The starting design is an antibody Fv directed at a bacterial DUF6306 domain-containing protein. Its heavy chain (HC) and light chain (LC) close around a short target loop and the helices beside it.

Target sequence: MIRMSDENVARLNELLMAERAGVEVGAALKKNVPKGFFRNHLTKIEADEAVSCAVLERGVRALGGVPVAGQNDFAEKVMALPTLVERLDLLARGQAWVVKRIDVLLAEPLAEETMSELQEMRKEHVENIDWCNEQVAELRAEG

Starting design: VH: QVQLVQSGAEVKKPGASVKVSCKASGYTFTHRNIVWVRQAPGQGLEWMGDLDPYEGEKFYSENFKGRVTMTRDTSTSTVYMELSSLRSEDTAVYYCARLPYDMAAFDHWGQGTLVTVSS VL: DIQMTQSPSSLSASVGDRVTITCQASQDIDYKLSWYQQKPGKAPKLLIYYADNLHDGVPSRFSGSGSGQDYTLTISSLQPEDFATYYCLQIDDDADTFGQGTKLEIK

Residues are numbered sequentially along each chain, not by an antibody scheme. Every interface here is a predicted structure, and every shift in binding is computed from it rather than measured.

The target loop runs from V33 to G36. HC L99 rests on its P34, while HC N33, HC F59 and LC D93 surround its K35. Just beyond, the target's F37 and F38 meet HC Y54 and HC Y101, respectively. Salt bridges flank this center: HC R32 and R98 pair with target E142, LC D30 with target K31, and LC D93 with target R39.

The first mutant is LC D30I, which replaces the CDR-L1 aspartate paired with target K31. By the model, it is less likely to bind than the starting design, the current reference. The isoleucine only grazes target N32, and the salt bridge is gone. A hydrophobic side chain probably gains little along this polar edge.

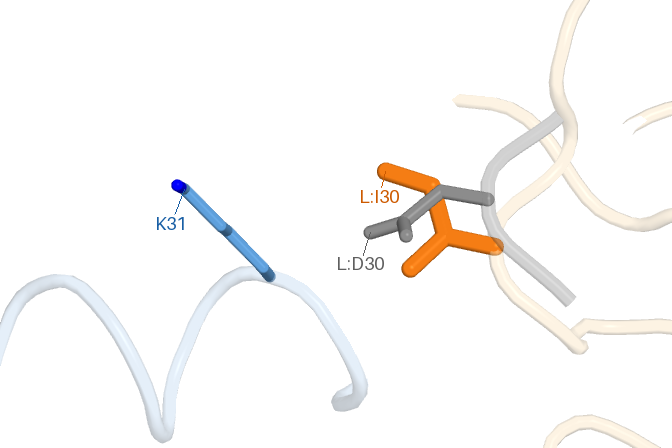
LC D30I beside target K31, with the old side chain in gray, the new one in orange and target residues in blue. In every panel, a dashed line is a polar contact in that particular model; some don't hold up in repeat predictions, and the text doesn't count them.

LC D30E lengthens the same partner of target K31 by one carbon and keeps its charge. Predicted binding is about level with the reference, although the glutamate holds no lasting contact with the target. The missing bridge alone therefore seems not to explain the isoleucine result. An acidic, or simply polar, side chain may be what suits this spot.

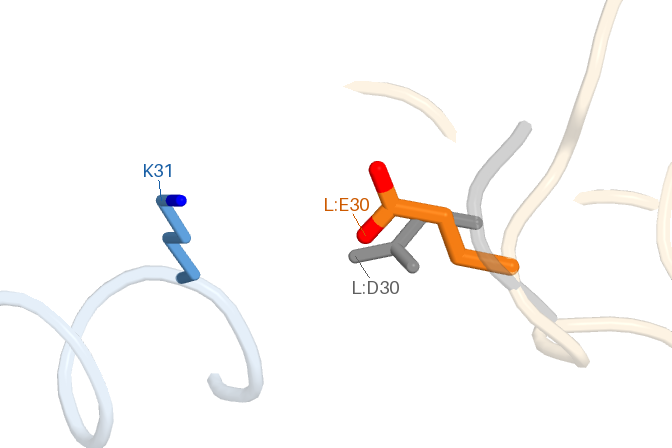
LC D30E with target K31.

HC Y54F removes the hydroxyl from the CDR-H2 tyrosine that lies against target F37. The modelled interaction is essentially unchanged. Phenylalanine makes the same contact, so the hydroxyl appears to add little.

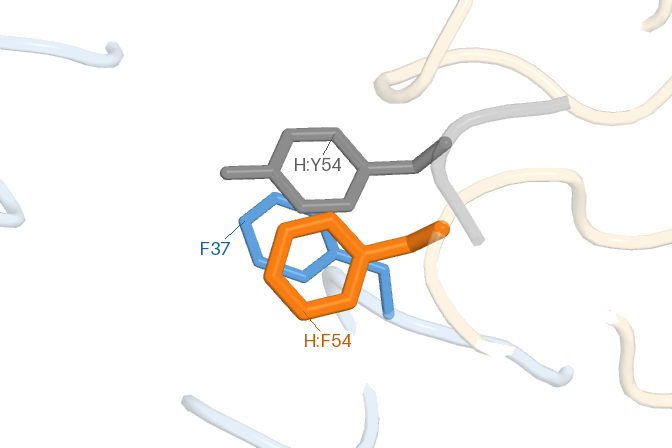
HC Y54F with target F37.

HC Y101R puts a long, positive side chain in place of the CDR-H3 ring that leans on target F38. This mutant underperforms in silico. The arginine still reaches F38, and adds a hydrogen bond to target Q135 and a salt bridge to target E138. Elsewhere, HC Y27 slips off target E142, and LC D93 no longer packs against target K35. The new polar bonds may not repay the cost of bringing a charge into largely hydrophobic surroundings.

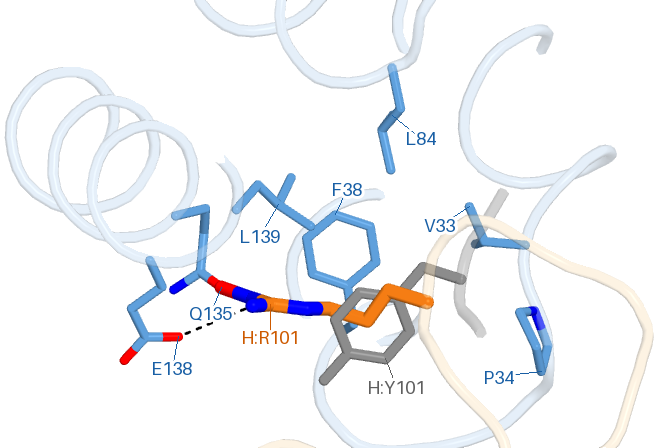
HC Y101R among target V33, P34, F38, L84, Q135, E138 and L139.

LC D93L alters a CDR-L3 aspartate that lies along target K35, hydrogen-bonds to it through the backbone, and forms a salt bridge with target R39. The result is a predicted loss. Leucine keeps the backbone bond, but gives up the packing with K35 and meets R39 without a countercharge. HC Y27 also leaves target E142. With two basic target residues nearby, an acid is probably the better match.

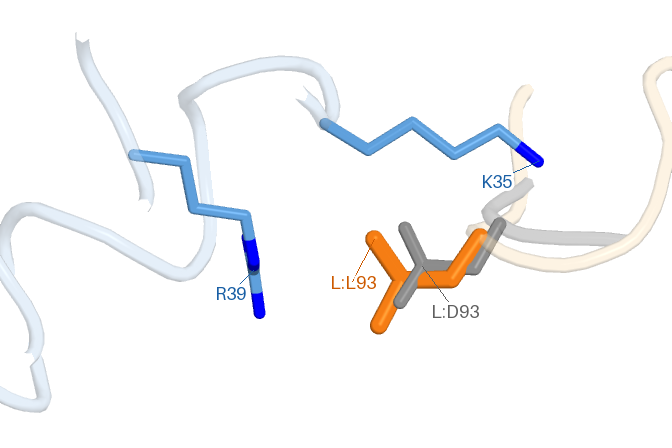
LC D93L with target K35 and R39.

HC A104M enlarges a CDR-H3 alanine that has no consistent contact with the target. The modelled interaction gets stronger, and this mutant becomes the reference. Methionine stretches across target N32, V33 and P34. HC Y101 also picks up target F37, while HC Y27 loosens from target E142. The flexible, nonpolar chain likely fills space beside the loop that alanine is too short to reach.

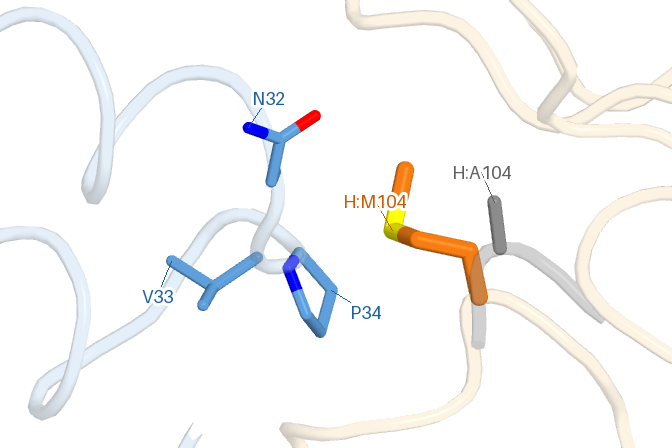
HC A104M with target N32, V33 and P34.

With M104 in place, HC Y101L swaps the ring now touching target F37 and F38 for a smaller aliphatic group. It is a better predicted binder and takes over as the reference. Leucine retains only the F38 contact, and HC H31 gains a hydrogen bond to target E138. Taken with the arginine result, this suggests that a compact nonpolar side chain fits here more comfortably than a long or bulky one.

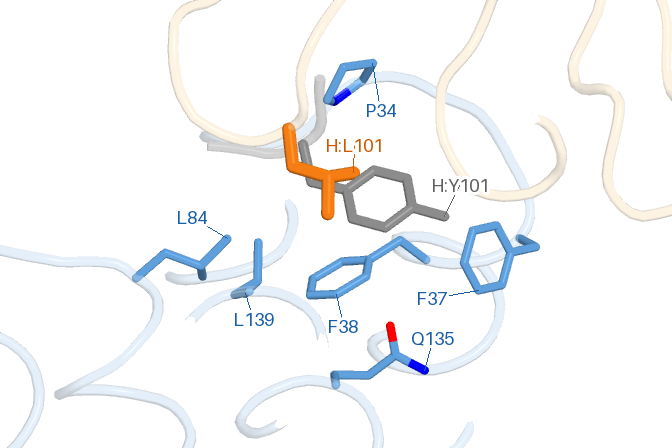
HC Y101L among target P34, F37, F38, L84, Q135 and L139.

HC Y54F is tried again on this new reference, where the tyrosine still sits against target F37. The prediction hardly moves. The ring keeps its contact, and the hydroxyl again looks dispensable.

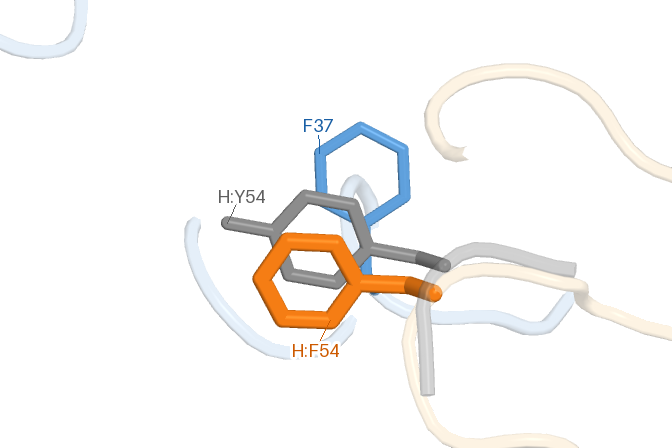
HC Y54F next to target F37.

HC Y27F takes the hydroxyl off a CDR-H1 tyrosine that by now only brushes target E142. The mutant performs on a par with the reference in silico. Phenylalanine is just as marginal a contact, which may be why the swap matters little. The bond from HC H31 to target E138 disappears with no evident penalty.

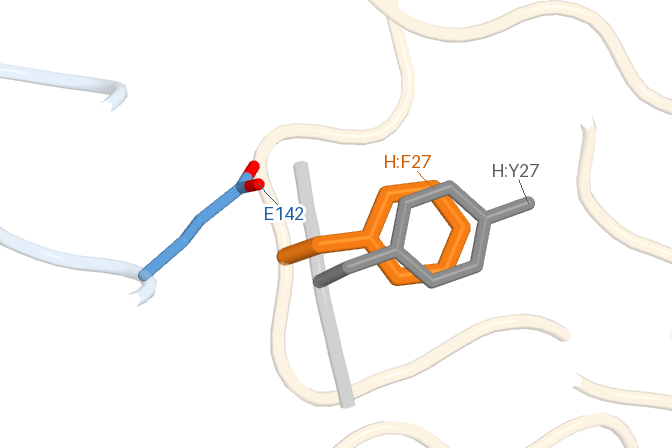
HC Y27F with target E142.

HC L99G strips away the CDR-H3 side chain resting on target P34. The result is a large predicted loss. Glycine has no stable contact with the target, and the disruption spreads: HC M104 loses target P34, HC D52 its hydrogen bond to the target F37 backbone, and HC R32 its bridge to target E142. New contacts from HC Y27 to target E142, and from HC H31 to target F38 and Q135, do not compensate. The leucine probably both covers the proline and braces CDR-H3, which glycine would leave more flexible.

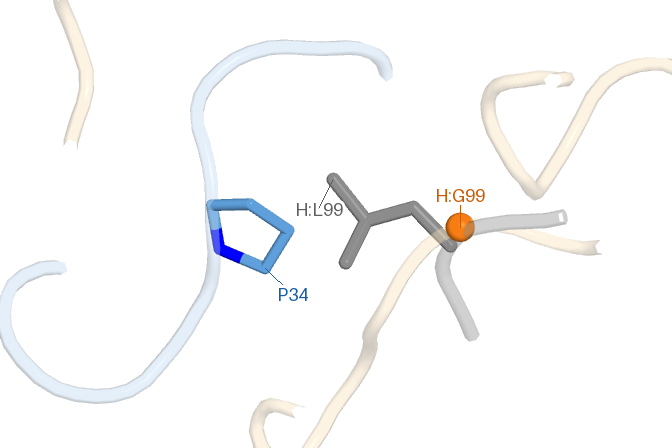
HC L99G with target P34.

LC A95S adds a hydroxyl to a CDR-L3 alanine that does not engage the target. Modelled binding stays about the same. Serine finds no partner on the target either, consistent with a position outside the contact surface.

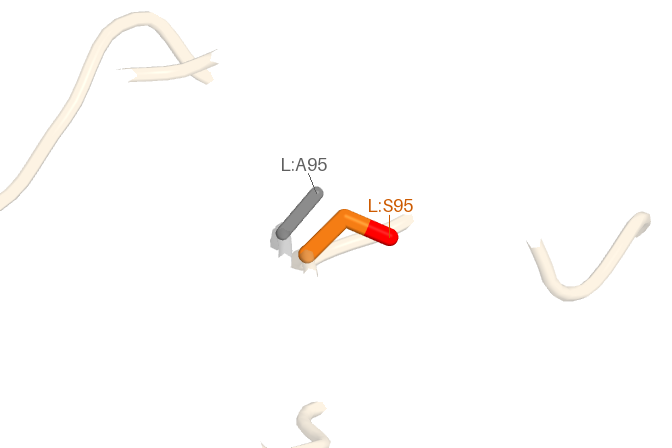
LC A95S, with no target residue close enough to be drawn.

HC Y54N exchanges the ring against target F37 for a small polar amide. By the model, the mutant is about as likely to bind as the reference. Asparagine still touches F37, and HC R32 gains a salt bridge to target E138. Aromatic character seems unnecessary here, though that new bridge could be masking a small cost.

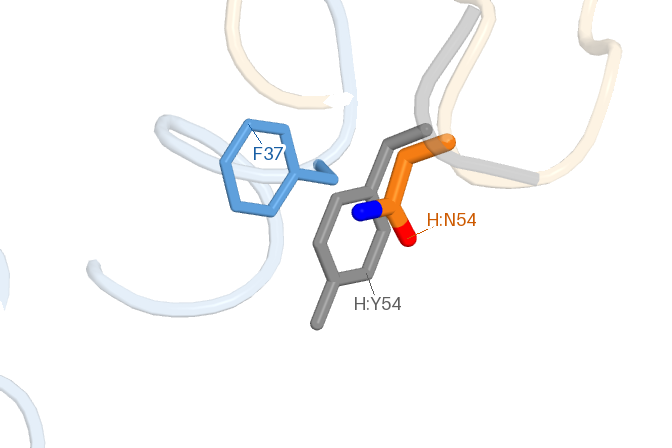
HC Y54N with target F37.

LC K32N shortens and neutralizes the CDR-L1 lysine that hydrogen-bonds to the backbone of target K31. There is no clear predicted gain or loss. The bond is gone and the asparagine only skims target N32, while HC M104 regains a contact with that residue, which had lapsed in the reference. Either the lysine's bond is worth little or the added packing offsets it.

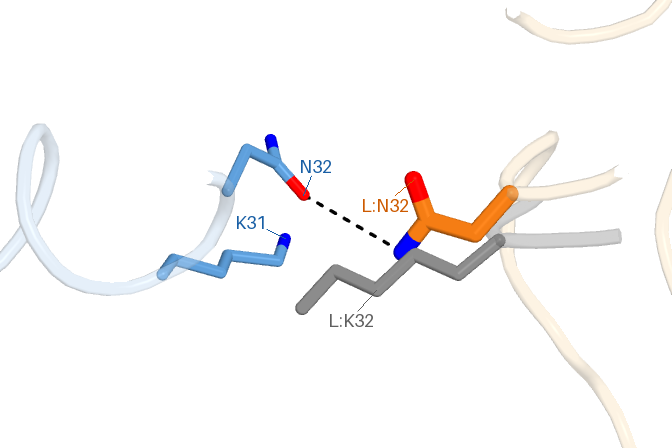
LC K32N with target K31 and N32.

HC L101V trims the leucine touching target F38 to a shorter, beta-branched side chain. It outperforms the reference in silico and replaces it. Despite its size, valine contacts target L84 and L139 as well as F38. HC Y27 settles back against target E142, and HC R32 bridges to target E138. The smaller group plausibly lets CDR-H3 seat more snugly in this hydrophobic patch, continuing the trend from tyrosine to leucine.

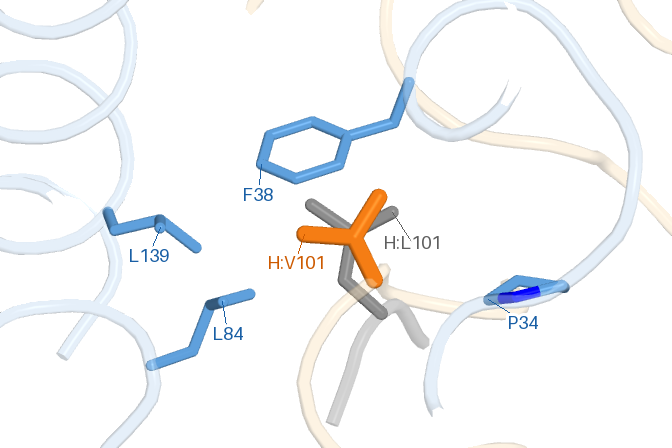
HC L101V among target P34, F38, L84 and L139.

LC D92S removes the charge from a CDR-L3 aspartate with no persistent target contact. The predicted interaction is much as before, and the reference stands. Serine does not engage the target either. Unlike its neighbor LC D93, this acid appears to contribute little.

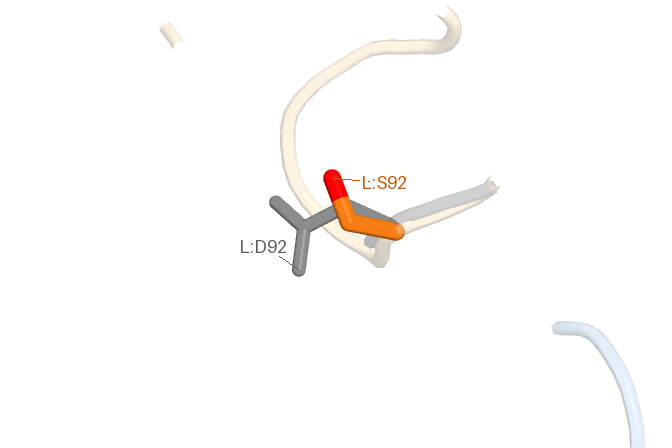
LC D92S, with no target residue near enough to show.

The best design overall carries HC A104M and HC Y101V, the latter reached by way of leucine. It is a far better predicted binder than the starting design, and its interface is modelled with confidence.

Final design: VH: QVQLVQSGAEVKKPGASVKVSCKASGYTFTHRNIVWVRQAPGQGLEWMGDLDPYEGEKFYSENFKGRVTMTRDTSTSTVYMELSSLRSEDTAVYYCARLPVDMMAFDHWGQGTLVTVSS VL: DIQMTQSPSSLSASVGDRVTITCQASQDIDYKLSWYQQKPGKAPKLLIYYADNLHDGVPSRFSGSGSGQDYTLTISSLQPEDFATYYCLQIDDDADTFGQGTKLEIK

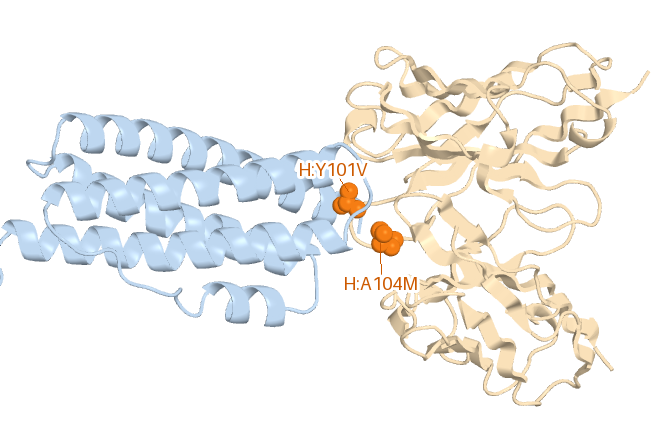
The final complex, with the target in pale blue, the binder in pale orange and the side chains that differ from the start as orange spheres.

For this target, the predictions favor a nonpolar CDR-H3 core sized to the surface it meets. That means leucine at HC 99 over target P34, the reach of methionine at HC 104 along target V33 and P34, and a compact valine at HC 101 against target F38, L84 and L139. Around the core, they favor aspartate at LC 93 near target K35 and R39, and either acid at LC 30.

The final model also has HC R32 and R98 facing the acidic patch of target E138 and E142, and HC N33 and D52 bonding to the target backbone at K35 and F37, though none of these is varied. HC 27, HC 54, LC 32, LC 92 and LC 95 tolerate the changes tried. The predictions argue against glycine at HC 99, a bulky or positively charged side chain at HC 101, and hydrophobic replacements for the acids at LC 30 and LC 93.